# Swapping side chains on a minibinder for a nuclear transport factor 2 family protein

The target was a nuclear transport factor 2 family protein from Bacteroidota.

Target sequence: MKKDIPQHKVEDLAIAIIPREKGDTPEAEDLWDTYIINLRDAPIKNVLINSRGYGEINGEKMKTTILRHYFEEIGPLHIAKIEPIQTKLFQITNEYWVSFSFDGYMYDKKYVFVRGSISEENFTTIPFINKKGVMIR

Starting binder sequence: MREEDERALNAARPMVEMFSQGPDQENLPEVAEEYIKNVFKEFDGELVIEELREFLREAEDPDLRKVIELMIEVFKKELNQ

This is the structural model for those sequences.
Amino acid sequence: MKKDIPQHKVEDLAIAIIPREKGDTPEAEDLWDTYIINLRDAPIKNVLINSRGYGEINGEKMKTTILRHYFEEIGPLHIAKIEPIQTKLFQITNEYWVSFSFDGYMYDKKYVFVRGSISEENFTTIPFINKKGVMIR
Amino acid sequence: MREEDERALNAARPMVEMFSQGPDQENLPEVAEEYIKNVFKEFDGELVIEELREFLREAEDPDLRKVIELMIEVFKKELNQ
Repeated sequence: MKKDIPQHKVEDLAIAIIPREKGDTPEAEDLWDTYIINLRDAPIKNVLINSRGYGEINGEKMKTTILRHYFEEIGPLHIAKIEPIQTKLFQITNEYWVSFSFDGYMYDKKYVFVRGSISEENFTTIPFINKKGVMIR
Repeated sequence: MREEDERALNAARPMVEMFSQGPDQENLPEVAEEYIKNVFKEFDGELVIEELREFLREAEDPDLRKVIELMIEVFKKELNQ
């Protein structure tokens, strides 16, 4: 009989993309910031994040370079900045593949911001930072 | 499968899959070393190495093989400390 390994769900971790405040930098309208949010009241460790963009523009395939980010730990109920993101990438799909360890097991989840979804009509209040943005949980 | 073997496979799978995703940034070796060094603190390194060897045995893509070999070398380095 094949072994029954429990499916490890990720429910208390979010990725958010948040506009920069007006006047922060000359390029504030061209750059937003991406964040990872630990919604669990316990730390997560060994956090690895792969980000990539993919899609089509004018019928031609487009893929970005894979960017990798590492956090040894993200504390309980805490938000951490991953990377800036250029607003021109909102016209393609942006994927964040996250892996982390908790309580002796490794978990992973893909967060997919489909093309066009990073926009003000999808804004919500983002925990721990008192700003609005687009969040996937 | 024994529980410790399940945990080692559980740890090895996302390492292989996520480090093998697409073209890499210049800093891949540095990220891999930091990540694996800390994974070694929570998982049985010898068992993880055995799982990585199984992945390596099946891997045909040269770039994937290099990534797995790097991970194995980092784990072996930590075991000798």

All structures and changes in binding described here were predicted by computation, and none was checked by experiment.

1. The first design made the swap Arg13Phe in the binder's first helix, where the arginine formed a salt bridge with the target's Asp108. With this swap, predicted recognition of the target deteriorated. The phenylalanine found no lasting partner. An aromatic ring cannot replace the charge pairing with a carboxylate, which probably explained the loss. The starting binder remained the best design so far.

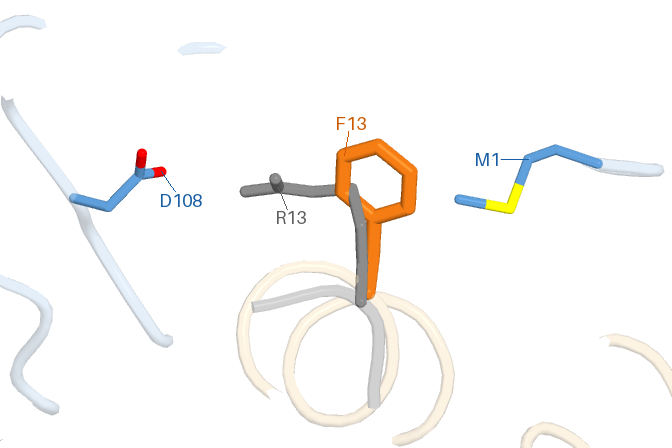
Arg13Phe near the target's Met1 and Asp108, with the old side chain in gray, the new one in orange and target residues in blue. Dashes in these pictures mark polar contacts in a single prediction; a bond that most other predictions lack is treated as absent in the text.

2. Gly22Glu added a side chain in the loop after the binder's first helix, where the glycine only grazed the target's Ile66. In predicted binding, the variant was improved. Glu22 lay against the target's Lys63 and Ile66, forming a salt bridge with the lysine and a hydrogen bond to the isoleucine's backbone. A flexible, acidic side chain seemed well suited to the polar groups of this target loop. The swap was carried forward.

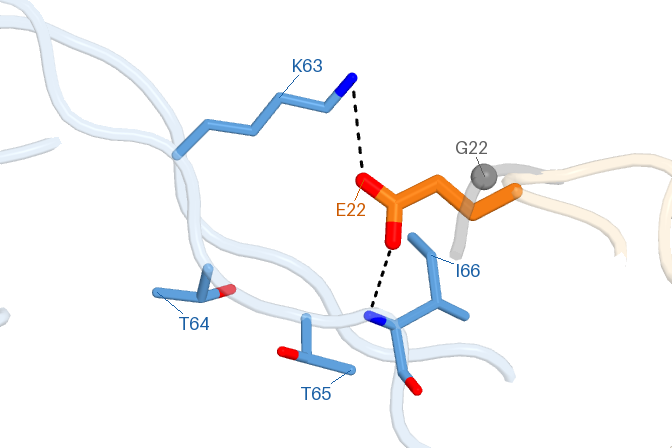
Gly22Glu beside the target's Lys63, Thr64, Thr65 and Ile66.

3. Leu9Arg replaced a leucine in the binder's first helix that rested against the target's Lys3 and Ile5. It made little difference to predicted complex formation. The arginine kept no consistent hold on the target, so the leucine's contacts near the target's N-terminus were apparently worth little. The swap was not kept.

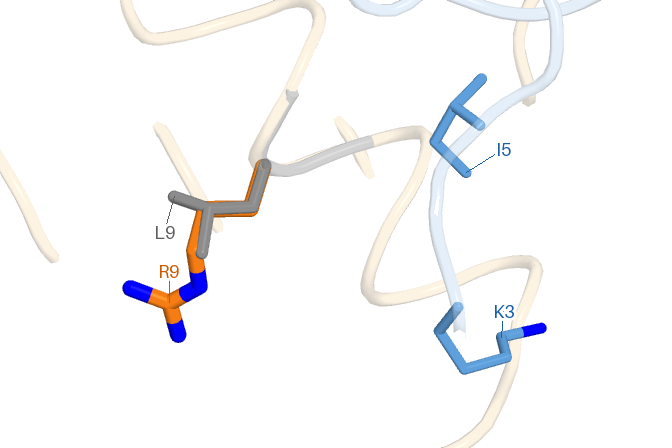
Leu9Arg next to the target's Lys3 and Ile5.

4. Tyr35Trp enlarged an aromatic residue in the binder's second helix that sat against the target's Asn46, Leu48 and Tyr70. In the model, it appeared to impair binding. The tryptophan kept those neighbors and also reached the target's Met106, but the binder's Pro29 lost touch with the target's Arg68, as did the binder's Asn38 with the target's Glu72. The larger ring may have nudged the surrounding structure out of position. Tyrosine stayed.

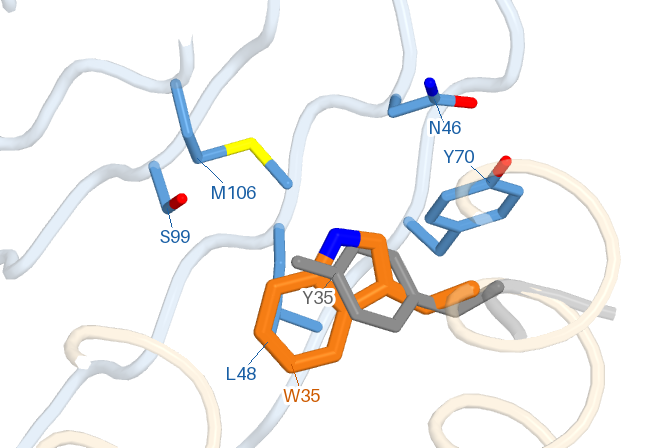
Tyr35Trp among the target's Asn46, Leu48, Tyr70, Ser99 and Met106.

5. Glu17Lys reversed a charge in the binder's first helix, where the glutamate leaned on the target's Trp97. This binder was predicted to underperform the best design so far. The lysine still touched Trp97 and formed a salt bridge with the target's Asp108, but the binder's Arg13 lost its own bridge to that aspartate. The binder's Phe19 and Pro29 also parted from the target's Arg68. The lysine may simply have competed for a partner that was already taken, and it was dropped.

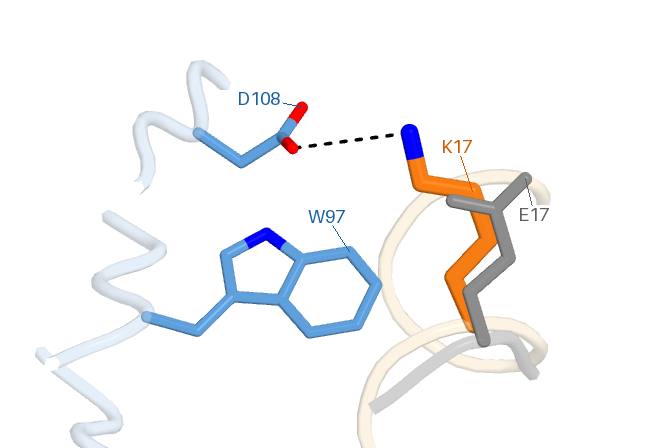
Glu17Lys with the target's Trp97 and Asp108.

6. Glu22Trp revisited the binder's loop, replacing the glutamate that paired with the target's Lys63 and hydrogen-bonded to the backbone of its Ile66. Following the swap, predicted binding was sharply reduced. The tryptophan gave up both interactions and settled against the target's Leu67. Nearby, the binder's Met18 lost its backbone hydrogen bond to the target's Arg68 and its contact with the target's Val98. Since even glycine had avoided such a penalty, the bulky ring probably disturbed the fit as well as removing polar bonds. Glu22 was retained.

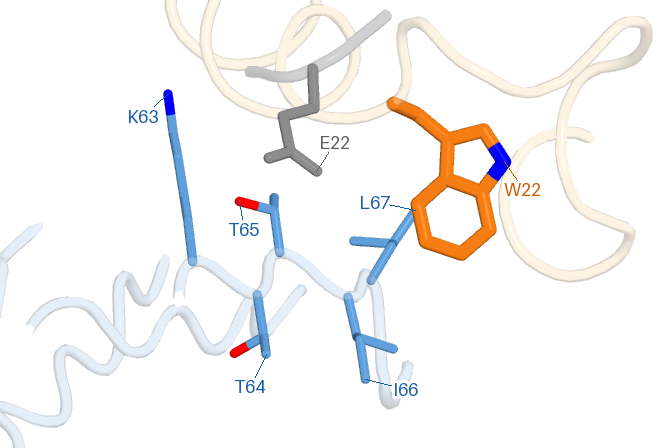
Glu22Trp along the target's stretch from Lys63 to Leu67.

7. Val31Leu lengthened a hydrophobic side chain in the binder's second helix, where the valine touched the target's Tyr70. With leucine in place, predicted recognition of the target improved. Leu31 reached the target's Arg68 as well as Tyr70, while the binder's Phe19 and Pro29 let go of that arginine. The binder's Gln25 also gained a hydrogen bond to the backbone of the target's Ile66. The extra reach likely let leucine fill the space by the tyrosine ring and the nonpolar part of the arginine. This became the best design so far, carrying both Gly22Glu and Val31Leu.

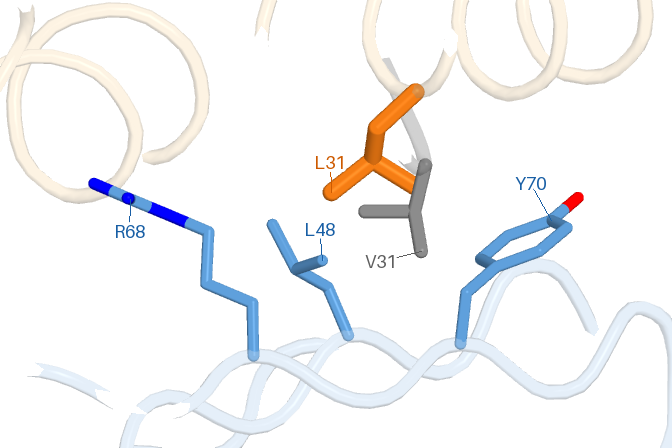
Val31Leu facing the target's Leu48, Arg68 and Tyr70.

8. Val39Ala trimmed a residue farther along the binder's second helix that nestled against the target's Asn46. The variant's predicted binding was impaired. Alanine only just reached Asn46, and the binder's Pro14 lost contact with the target's Asp108. A new salt bridge between the binder's Lys41 and the target's Glu72 did not make up the difference. Valine's branched side chain probably supplied useful filling here, and it stayed.

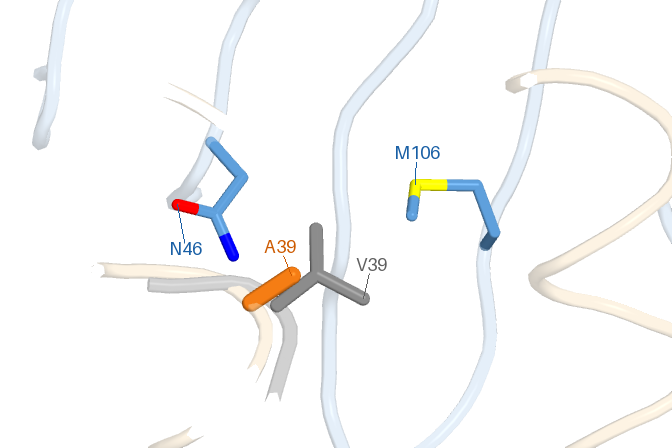
Val39Ala near the target's Asn46 and Met106.

9. Asn38Gly removed a side chain from the binder's second helix that hydrogen-bonded to the target's Tyr70 and touched its Glu72. The predicted consequence for complex formation was negligible. Glycine merely brushed the target's Asn46 and Tyr70, while the binder's Lys41 formed a salt bridge with Glu72. Either the asparagine's hydrogen bond contributed little or the new charge pair offset its loss. The swap was not carried forward.

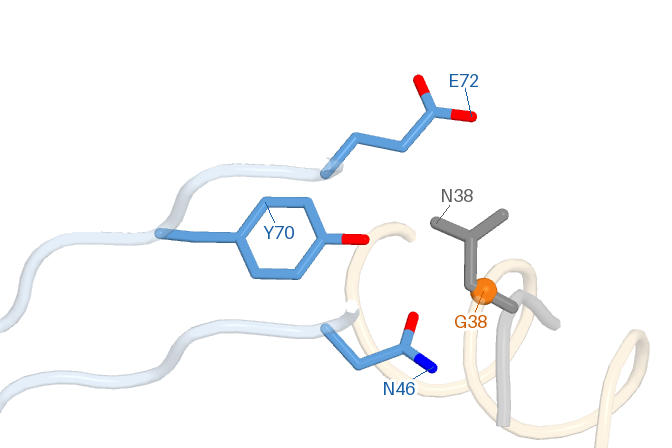
Asn38Gly with the target's Asn46, Tyr70 and Glu72.

10. Ala11Leu enlarged a residue in the binder's first helix that had only glancing contact with the target's Met106. In the model, it appeared to impair binding severely. The leucine did press against Met106, but the binder's neighboring Asn10 lost its hydrogen bond to that methionine's backbone. Farther away, the binder's Glu22 left the target's Thr65, and the binder's Gln25 lost a hydrogen bond to the target's Arg68. The added bulk may have wedged the helix away from its preferred position, so alanine was kept.

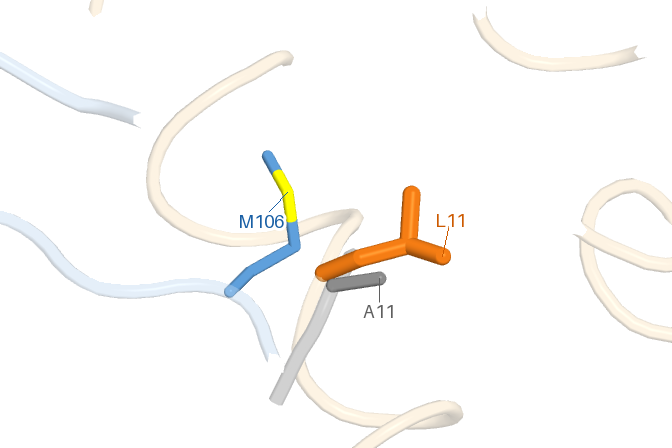
Ala11Leu beside the target's Met106.

11. Pro14Met replaced a proline in the binder's first helix that lay against the target's Met106 and Asp108. This binder roughly matched the best design so far in predicted binding. The methionine kept both neighbors and extended to the target's Ser99 and Tyr107. However, the binder's Arg13 lost its salt bridge with Asp108, and the binder's Met18 withdrew from the target's Ile49 and Val98. Gains and losses seemed to cancel, and proline remained.

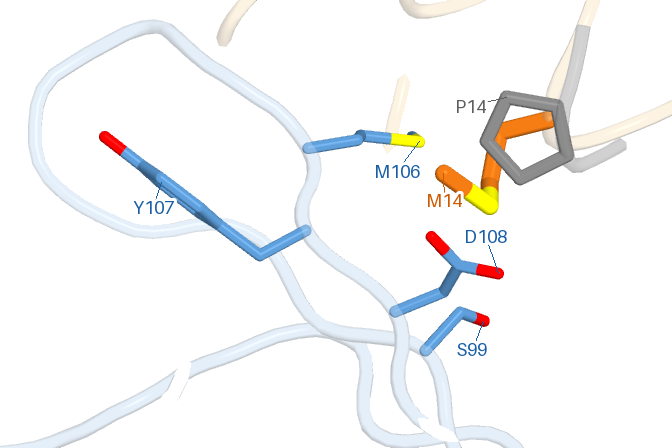
Pro14Met among the target's Ser99, Met106, Tyr107 and Asp108.

12. Glu34Lys reversed a charge in the binder's second helix, where the glutamate rested on the target's Tyr70. Following the swap, predicted binding was essentially unaltered. Lysine rested on the same tyrosine. The contact probably relied on the nonpolar stem that both side chains share, with the charge at the tip mattering little. The swap was set aside.

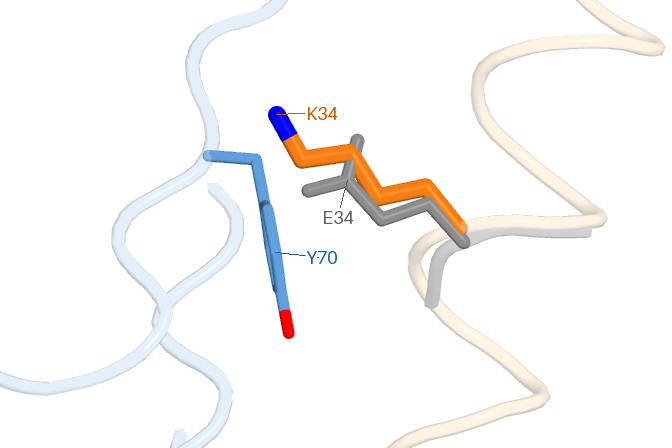
Glu34Lys against the target's Tyr70.

13. Glu51Arg changed a residue in the binder's third helix that had no persistent contact with the target. With this swap, predicted recognition continued much as before. The arginine did not engage the target either, as might be expected for a position outside the interface. The best design so far was unchanged.

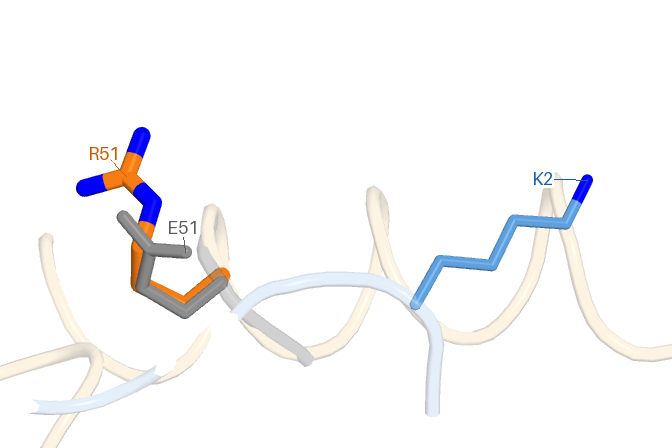
Glu51Arg shown with the target's Lys2.

14. Arg7Tyr put an aromatic ring early in the binder's first helix, where the arginine lay against the target's Gly104. In predicted binding, the variant was badly impaired. The tyrosine touched both Gly104 and the target's Tyr105, but the binder's Asn10 lost its contact with the target's Met106, including the backbone hydrogen bond. That bond had also vanished with Ala11Leu, which suggested that it was important and easily disrupted by a poorly fitting neighbor. Arginine stayed.

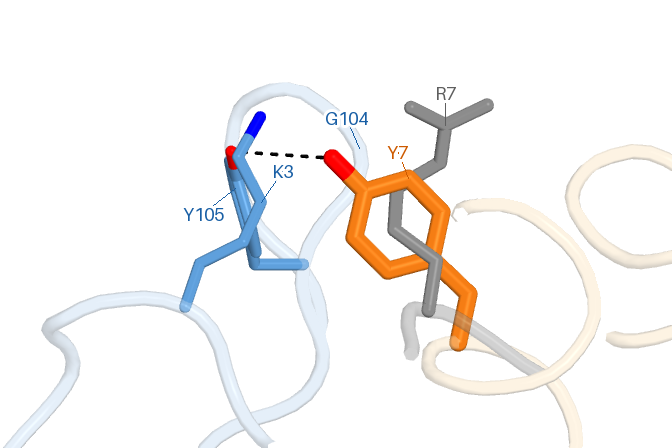
Arg7Tyr near the target's Lys3, Gly104 and Tyr105.

15. Gln21Glu placed a negative charge in the binder's loop. The glutamine hydrogen-bonded to the target's Asn50, touched its Ile66 and Trp97, and made a backbone hydrogen bond to its Arg68. The swap made no appreciable difference to predicted complex formation. Glutamate preserved these interactions and added a salt bridge with the target's Arg52, but it also sat close to the target's Glu95. Attraction and repulsion probably balanced, and glutamine was retained.

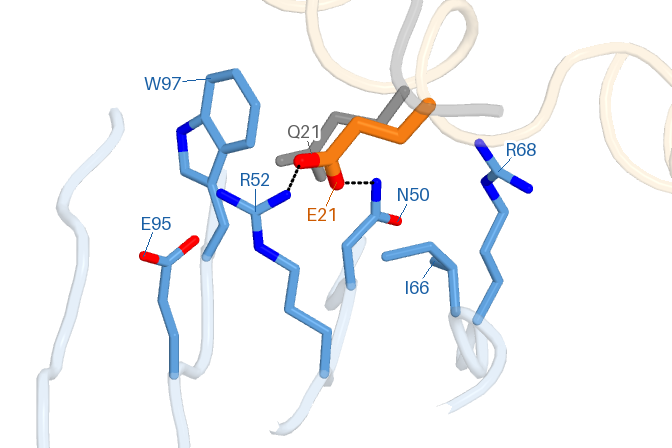
Gln21Glu surrounded by the target's Asn50, Arg52, Ile66, Arg68, Glu95 and Trp97.

16. Leu9Ala shortened the leucine in the binder's first helix that now touched the target's Ile5. In the model, it appeared to leave binding largely unaffected. Alanine scarcely reached Ile5. With leucine, arginine and alanine all performing similarly, this position seemed to add little to the interface. The swap was not kept.

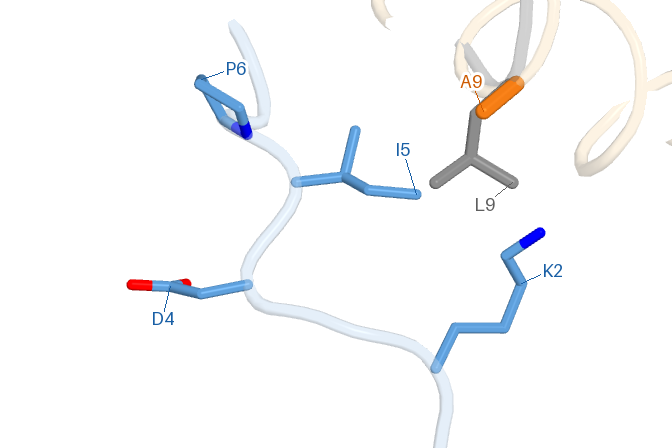
Leu9Ala near the target's Lys2, Asp4, Ile5 and Pro6.

The best design overall came from step 7 and combined Gly22Glu with Val31Leu. It was predicted to bind far better than the starting binder, and its interface was modeled with confidence.

Final binder sequence: MREEDERALNAARPMVEMFSQEPDQENLPELAEEYIKNVFKEFDGELVIEELREFLREAEDPDLRKVIELMIEVFKKELNQ

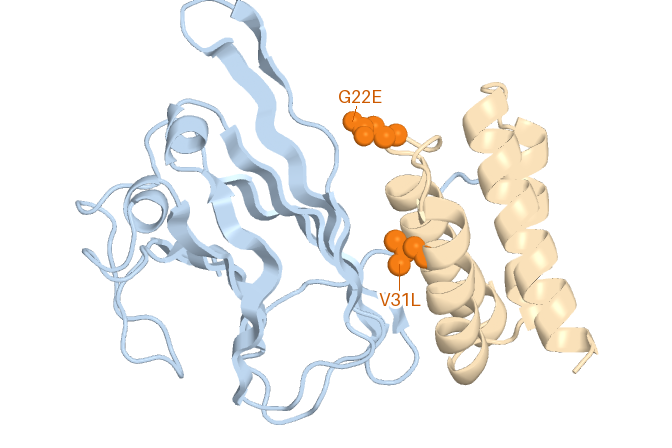
The whole final complex, with the target in pale blue, the binder in pale orange and the swapped side chains, Glu22 and Leu31, as orange spheres.

For this target, the predictions favored a binder that covered the strands with well-fitted hydrophobic side chains and secured the edges with polar ones. At the center, the binder's Met18 lay across the target's Leu48, Asn50, Trp97 and Ser99, with the binder's Phe19 alongside and its Phe43 against the target's Gly104 to Met106. Those binder residues were never swapped, so their importance was inferred from contacts alone. In the binder's second helix, the models preferred leucine to valine at 31, tyrosine to tryptophan at 35 and valine to alanine at 39.

At the edges, the predictions favored glutamate at binder position 22, which in the final model hydrogen-bonded to the target's Thr65 and the backbone of its Ile66. They also favored the binder's Arg13 facing the target's Asp108, its Glu17 beside the target's Trp97, and an undisturbed hydrogen bond from its Asn10 to the backbone of the target's Met106. Binder positions 9, 14, 21, 34, 38 and 51 tolerated the swaps tried without a clear gain.

The changes to avoid were an aromatic ring at binder position 7 or 22 and a larger side chain such as leucine at 11, which brought the steepest predicted losses. Each made a new contact, but at the expense of hydrogen bonds already in place.